# Nanobody variants against a polysaccharide deacetylase

A loop arginine, offering both positive charge and hydrogen bonds, marked the site on this polysaccharide deacetylase from Odoribacteraceae. All structures and binding outcomes here were computed, not measured.

Target: MITKLKCVYRKITQKSRLEEYRQILTAAIGQGYRVMTLREWVELGFPRDKIFLLRHDVDIDARGAGRMYEIEKELHVRATYYFRHITMRPALMKRMLSDGFEVGLHYETLATFIRESRLETKEQLSEDIYTICRTRLTREIACFREEIGEMQSICSHGSKWNRKLDVSNCLLADEKFREENGILFETYDPELLDNISTYISDSSLNHNHAWRYGKSPLQAIENGDAVILLLTHPGHWNYDFCSNIRKLWLSFVDPN

Starting nanobody: QLQLVESGGGLVQPGGSLRLSCEASGFTLGKYMMAWYRQAPGKQRELVAFINPLGGKNYADSVKGRFTISRDNAKNTVYLQMNSLRPEDTAIYYCAKLNLEFPDEEDDYWGKGTPVTVSS

The predicted pose of the binder on its target:
Amino acid sequence: MITKLKCVYRKITQKSRLEEYRQILTAAIGQGYRVMTLREWVELGFPRDKIFLLRHDVDIDARGAGRMYEIEKELHVRATYYFRHITMRPALMKRMLSDGFEVGLHYETLATFIRESRLETKEQLSEDIYTICRTRLTREIACFREEIGEMQSICSHGSKWNRKLDVSNCLLADEKFREENGILFETYDPELLDNISTYISDSSLNHNHAWRYGKSPLQAIENGDAVILLLTHPGHWNYDFCSNIRKLWLSFVDPN
Amino acid sequence: QLQLVESGGGLVQPGGSLRLSCEASGFTLGKYMMAWYRQAPGKQRELVAFINPLGGKNYADSVKGRFTISRDNAKNTVYLQMNSLRPEDTAIYYCAKLNLEFPDEEDDYWGKGTPVTVSS
Repeated sequence: MITKLKCVYRKITQKSRLEEYRQILTAAIGQGYRVMTLREWVELGFPRDKIFLLRHDVDIDARGAGRMYEIEKELHVRATYYFRHITMRPALMKRMLSDGFEVGLHYETLATFIRESRLETKEQLSEDIYTICRTRLTREIACFREEIGEMQSICSHGSKWNRKLDVSNCLLADEKFREENGILFETYDPELLDNISTYISDSSLNHNHAWRYGKSPLQAIENGDAVILLLTHPGHWNYDFCSNIRKLWLSFVDPN
Repeated sequence: QLQLVESGGGLVQPGGSLRLSCEASGFTLGKYMMAWYRQAPGKQRELVAFINPLGGKNYADSVKGRFTISRDNAKNTVYLQMNSLRPEDTAIYYCAKLNLEFPDEEDDYWGKGTPVTVSS
């Protein structure tokens, strides 16, 4: 068991992995992969001929997102970025949109309601609560569109509050809700998942030194997998002394 | 309270077959991505197969064509049919509920595992 002091020290001294990210992208391009946004892939009808989908969940590190975006621009590829309310950076997000990147809301609406209302059991979640939360999410989408720009997709941010009651924010974004709000997809929609050949996530890299689902991006690329989704969390790649301190502070003050 | 209970493991000769079962309680299995993993002695746990809520299936390259993942929502159970077993399939097999929305592997829920031994 790692003590809190050992855990803090490791996070502060972690080295940058951004060049490793660049190498992964370079490998995909060199193997003939078409790197595209999730929106583009959906609008084309889920093409399957060597597709590389880059998805970034910006949970804590918006500066890291900016650095990954610069790498992607240098390599002439586009990616999909989802920002939480606490990680939004309007100027960066507007630049991403103007460069043809996809940007959306990393929503946590039901989790926030559970925390604020101090709900303790799943049975306390009534249809009235889901209606309230859907109204809040509609407002969040409208605010995003007013301040940032177009948005046709959203991505649930699961937190300890969702885990506590074993309930997903995705319950808010059913087909009716998406149609009413001009949302083309939610990232966890079964139709999207069904069309991904290889789902890769960096979420365990810092803790377990392993890719969460057991296959690395380089392995998937070498195998020639038809549709690769690489999910990153920019904070797992962007390290320097100041960034490491900032991320620890943001993690401490994050209410979700 | 969430539980995943694996069964159906055992000793089998090369070329044989086994069917693993994983019964879930405390949640509706069909609403989540469910997976089978395995861990051989001295190796890291590896993904074997997963099934998504719409029934889409994925397999590790080492088991394609030999293993089949399936689900019975009425019994809240996921299965792994393992055919043409090889000694290298020897491992403890784990059922998992994958919580894709959570950023950490610790948020996935794992069963206790069922051992499979393939030897002549």

Numbering ran sequentially along each chain. The arginine, target Arg212, met the binder's third variable loop (CDR3), while CDR2 lay against target Pro190 and Asp194. Each variant was made from the best design so far, the parent.

## Variant 1

Relative to the parent, Asn58→Ser + Asn99→Asp + Phe102→Tyr weakened the predicted association. Binder Asn58 had hydrogen-bonded to the backbone of target Ser197, and binder Asn99 and Phe102 had used their backbones to bond to target Arg212. No reliable pose emerged to explain the loss.

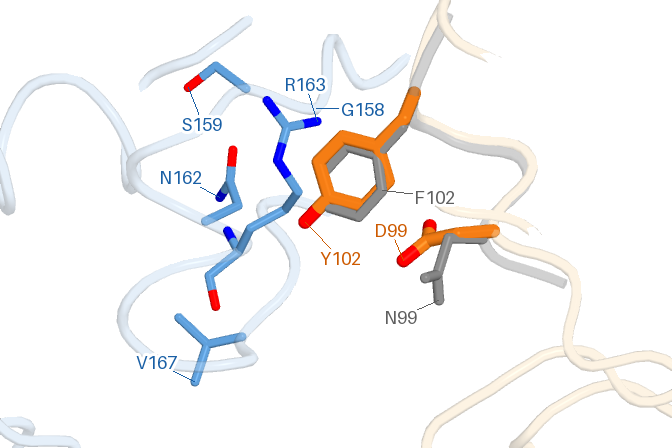
Phe102→Tyr and Asn99→Asp (old side chains gray, new orange) are shown with target Gly158, Asn162 and Arg163 (blue). Dashes in these pictures mark polar contacts in a single prediction; some don't hold up in repeat predictions, and the text doesn't count them.

## Variant 2

Modelling Leu54→Asp + Glu106→Tyr suggested essentially unchanged binding, so the parent stayed. In CDR2, aspartate gave up most of leucine's packing against target Pro190. In CDR3, tyrosine rested against target His207, where glutamate had hydrogen-bonded. Neither original contact appeared essential.

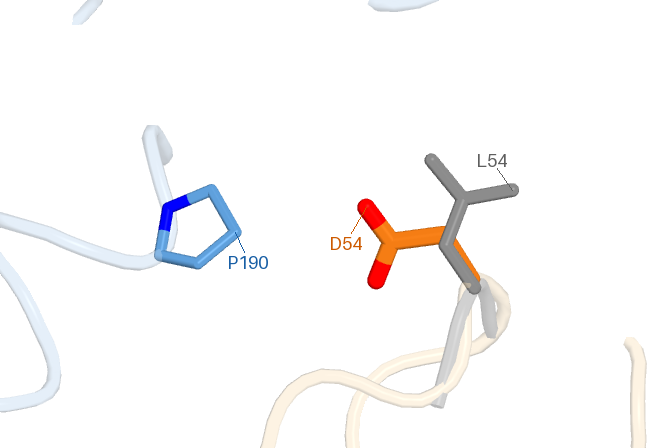
Leu54→Asp is shown beside target Pro190, with the old binder laid onto the new pose.

## Variant 3

With Gly56→Tyr + Pro103→Ser, binding was expected to decrease. Both original residues had made backbone hydrogen bonds, Gly56 in CDR2 to target Asp194 and Pro103 in CDR3 to target Ser203. The variant could not be placed confidently, leaving the cause open.

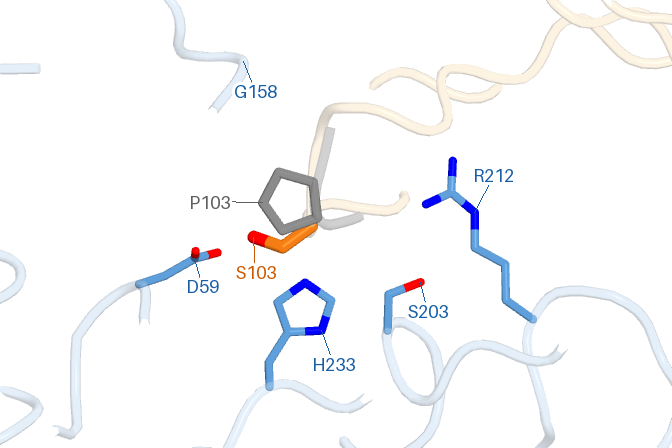
Pro103→Ser is shown with target Ser203, Arg212 and His233.

## Variant 4

Asn58→Gln produced predicted binding about equivalent to the parent's and was not kept. The longer CDR2 amide moved its hydrogen bond from the backbone of target Ser197 to that of Leu193, and binder Gln44 reached target Gln219, without evident net benefit.

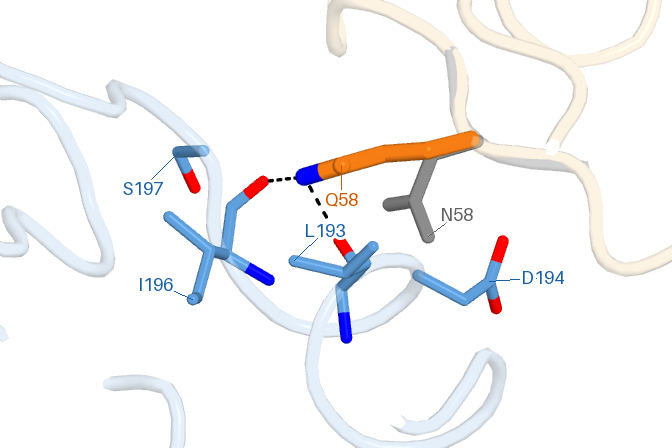
Asn58→Gln is shown near target Leu193, Asp194 and Ser197, with the old binder laid onto the new pose.

## Variant 5

For the binder carrying Phe27→Arg + Gly56→Tyr, association was computed to be disfavored. Phe27 in CDR1 had only grazed target Asp166, whereas binder Gly56 had bonded to target Asp194. No dependable pose resulted, but a second loss involving Tyr56 suggested that this position needed glycine's smallness or flexibility.

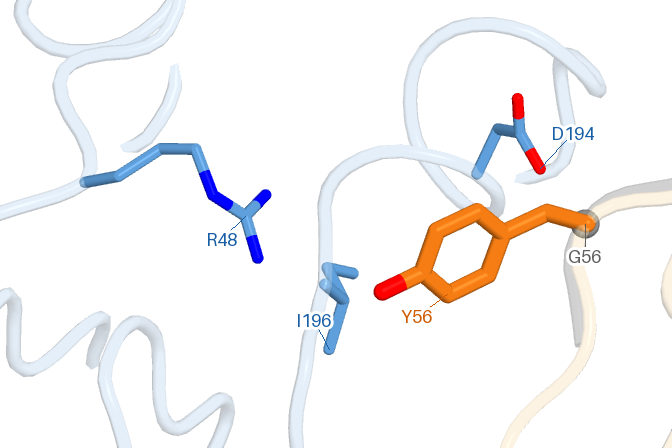
Gly56→Tyr is shown near target Asp194 and Ile196, with the variant laid onto the parent's pose.

## Variant 6

With Asp104→Glu + Glu105→Phe + Asp107→Gln in place, predicted binding fell. In CDR3, Glu105 had hydrogen-bonded to target Ser204 and Asn208, and Asp107 had formed a salt bridge with target Arg163. Removing these polar interactions may have mattered, although the new pose was uncertain.

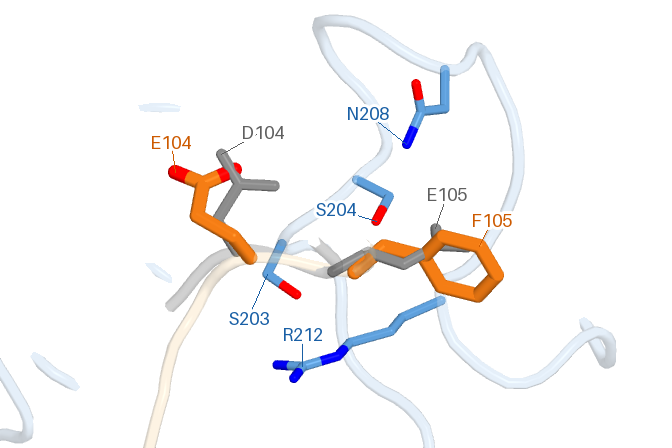
Glu105→Phe and Asp104→Glu are shown with target Ser204, Asn208 and Arg212.

## Variant 7

Tyr32→Phe + Asp104→Asn + Asp108→Gly did not appreciably alter the predicted association, and the parent stayed. Binder positions 32 and 104 remained at the fringe of the interface. Glycine removed the salt bridge from binder Asp108 to target Arg212, which therefore seemed dispensable.

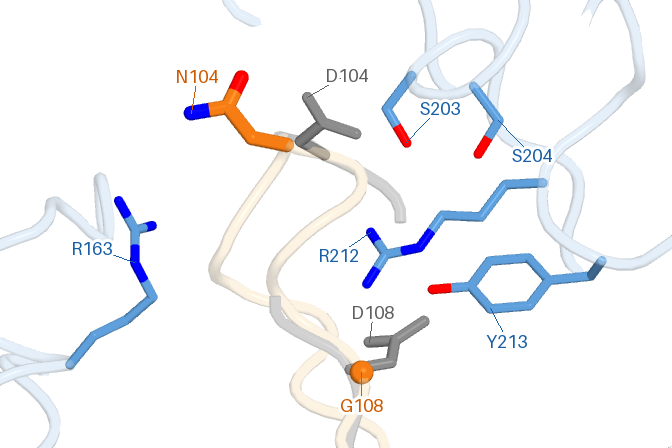
Asp104→Asn and Asp108→Gly are shown with target Arg163, Arg212 and Tyr213.

## Variant 8

Modelling Leu54→Tyr + Pro103→Ser suggested little change in binding, and neither was kept. Tyrosine preserved the packing against target Pro190, while serine retained the backbone bond to target Ser203 and met target His233. This tolerance made Gly56→Tyr the likelier liability in variant 3.

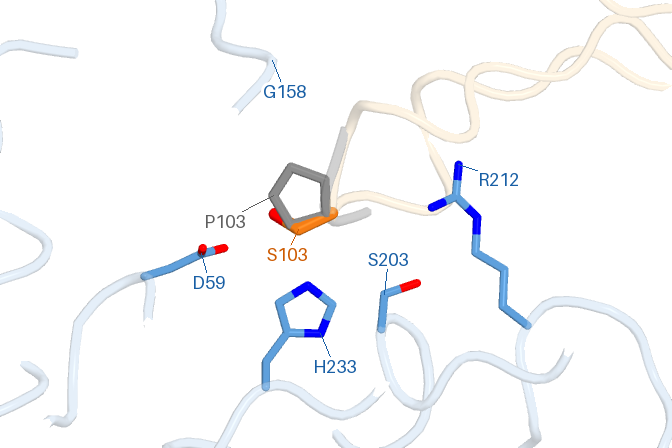
Pro103→Ser is shown with target Gly158, Ser203 and His233.

## Variant 9

Binding was expected to decrease with Glu101→Tyr + Asp108→Trp. Glu101 in CDR3 had nestled among target Ser156, Ser168, Cys170 and Tyr188, hydrogen-bonding to Ser168. The pose was unresolved, but since the Asp108 salt bridge had seemed expendable, suspicion fell on binder position 101.

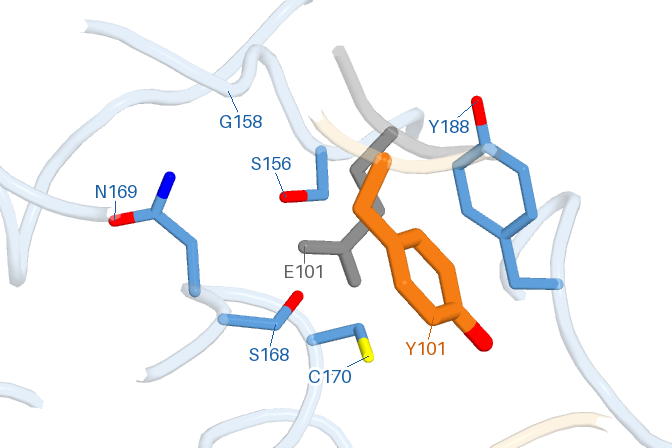
Glu101→Tyr is shown with target Ser156, Ser168 and Tyr188.

## Variant 10

Glu101→Tyr alone produced looser predicted binding than the parent. It gave no trustworthy pose, even with binder Asp108 intact. A bulky ring probably could not reproduce the fit of glutamate's carboxylate among the target's serine hydroxyls.

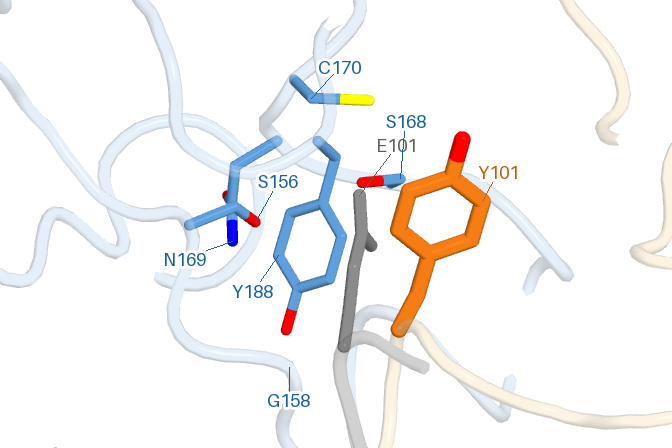
Glu101→Tyr is shown with target Gly158, Ser168 and Cys170.

## Variant 11

For the binder carrying Phe102→Leu, predicted association was favored, making it the new parent. Phenylalanine had lain against target Gly158, Asn162 and Arg163; leucine settled against Gly158 and Ser159 and kept the backbone bond to target Arg212. Binder Asn52 also gained packing against target Leu193. A smaller aliphatic side chain plausibly fitted this loop better than a ring.

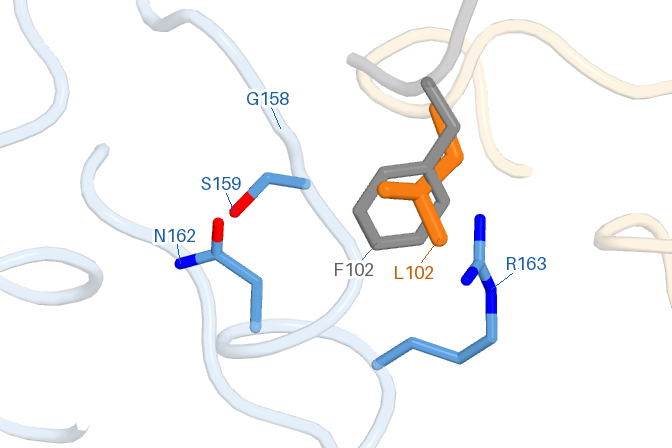
Phe102→Leu is shown with target Gly158, Ser159, Asn162 and Arg163.

## Variant 12

With Met33→Val + Gly56→Ala + Asn58→Gln in place, predicted binding fell sharply. Met33 in CDR1 had made no lasting target contact, and Gln58 had been tolerated earlier. That implicated the loss of glycine beside target Asp194, although without a reliable pose an indirect effect of binder Val33 remained possible.

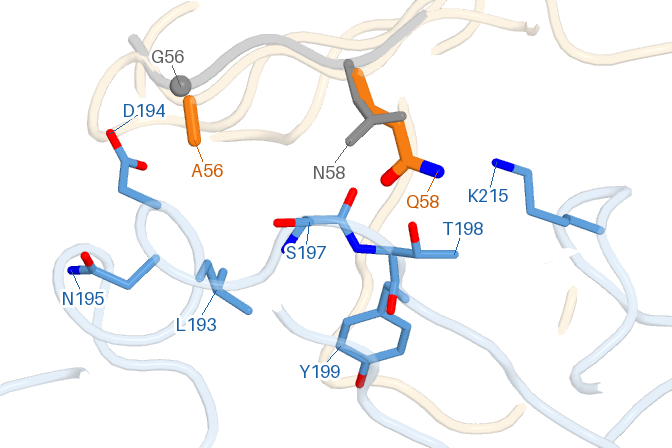
Asn58→Gln and Gly56→Ala are shown near target Asp194 and Ser197, with the variant laid onto the parent's pose.

## Variant 13

Relative to the parent, Pro53→Val + Asn58→Gln + Asp108→Asn strengthened the predicted association, and all were carried forward. The pose shifted: binder position 58 left target Ser197 to hydrogen-bond with the backbones of target Tyr199 and Tyr213. Valine maintained proline's packing against target Pro190, while Asn108 gave up the salt bridge to target Arg212.

Binder Leu47 and Phe50 took over from Leu98 against target Tyr213, and binder Asp61 paired with target Lys215. Since Gln58 alone had been neutral, any benefit from its reach apparently depended on context.

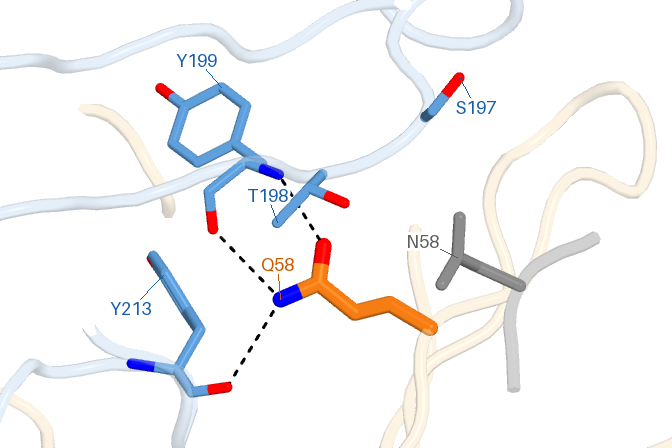
Asn58→Gln is shown with target Ser197, Thr198, Tyr199 and Tyr213.

## Variant 14

Modelling Asn99→Tyr + Asp104→Ser suggested far better binding, and this became the parent. Both old CDR3 residues had only brushed target Arg212. Tyr99 now packed against and hydrogen-bonded to target Asp166, a carboxylate suited to a hydroxyl donor, while the Ser104 backbone bonded to target Arg212. Binder Gln58 and Tyr59 engaged target Lys215, though binder Asp107 lost its salt bridge to target Arg163. The two contributions could not be separated.

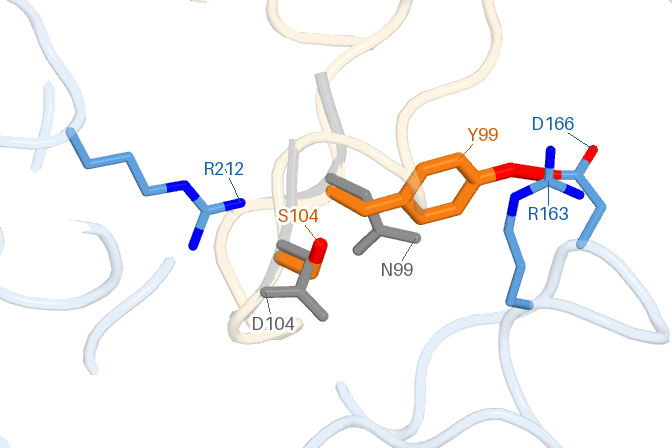
Asn99→Tyr and Asp104→Ser are shown with target Arg163, Asp166 and Arg212.

## Variant 15

With Pro103→Tyr + Glu105→Asp, binding was expected to increase, and both were kept. Proline had by now only skimmed the target. Tyrosine packed against target Ser203 and His233, hydrogen-bonded to His236, and made backbone bonds to Ser203 and Arg212. Aspartate retained glutamate's packing against target Arg212 and added a salt bridge. Either the ring's reach or the charge pairing could have helped.

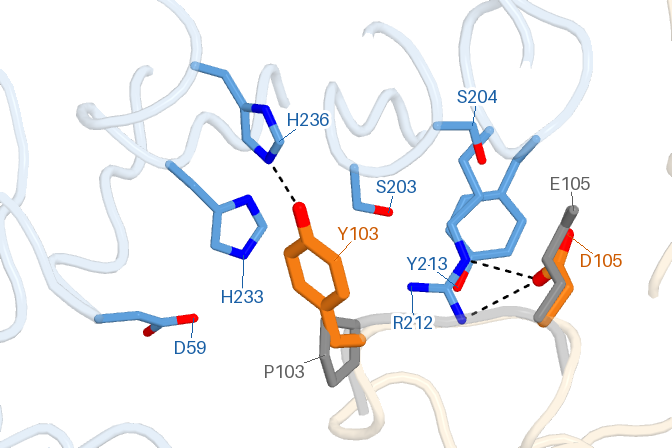
Pro103→Tyr and Glu105→Asp are shown with target Ser203, Arg212, His233 and His236.

## Variant 16

Asn52→Ser + Tyr99→Glu + Asn108→Tyr produced far looser predicted binding than the parent. Binder Asn52 had bonded to the backbone of target Leu193, and binder Asn108 had scarcely reached target Arg163. Glutamate replaced the tyrosine holding target Asp166, so charge repulsion was a plausible cause, though no credible pose confirmed it.

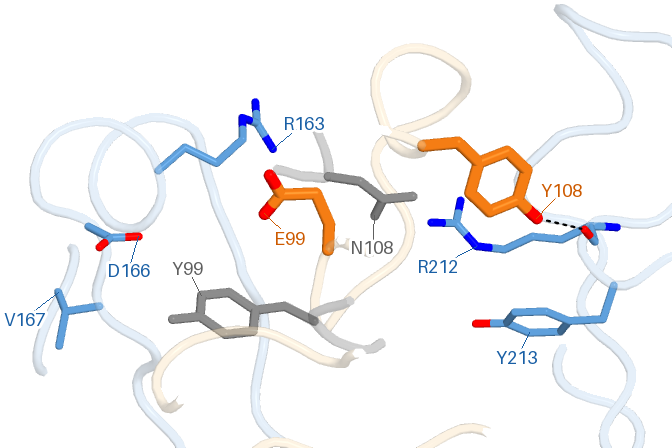
Tyr99→Glu and Asn108→Tyr are shown with target Arg163, Asp166 and Arg212.

## The best design and what the target favored

Variant 15 was the best design, predicted to bind far better than the start, with a confidently modelled interface. It carried Pro53→Val + Asn58→Gln + Asn99→Tyr + Phe102→Leu + Pro103→Tyr + Asp104→Ser + Glu105→Asp + Asp108→Asn.

Final nanobody: QLQLVESGGGLVQPGGSLRLSCEASGFTLGKYMMAWYRQAPGKQRELVAFINVLGGKQYADSVKGRFTISRDNAKNTVYLQMNSLRPEDTAIYYCAKLYLELYSDEDNYWGKGTPVTVSS

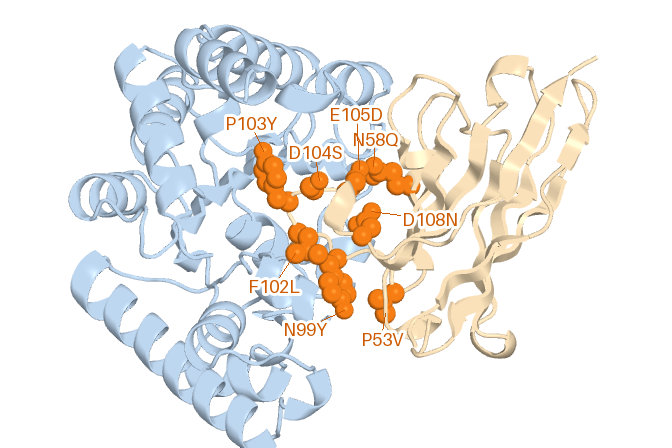
The final complex is shown with the target pale blue, the binder pale orange and the replaced side chains as orange spheres.

The predictions favored a CDR3 with glutamate at 101 among target Ser156 and Ser168, and a compact aliphatic residue at 102 against target Gly158. Binder Leu100, never varied, covered a largely aromatic patch. Within combined replacements, they favored tyrosines at 99 and 103, facing target Asp166 and the histidines respectively, and small polar or acidic residues at 104 and 105 beside target Arg212. In CDR2, they favored glycine at 56 and, in combination, glutamine at 58 reaching the target backbone.

They argued most directly against tyrosine at binder position 101 and, less certainly, against any side chain at 56 or an acid at 99.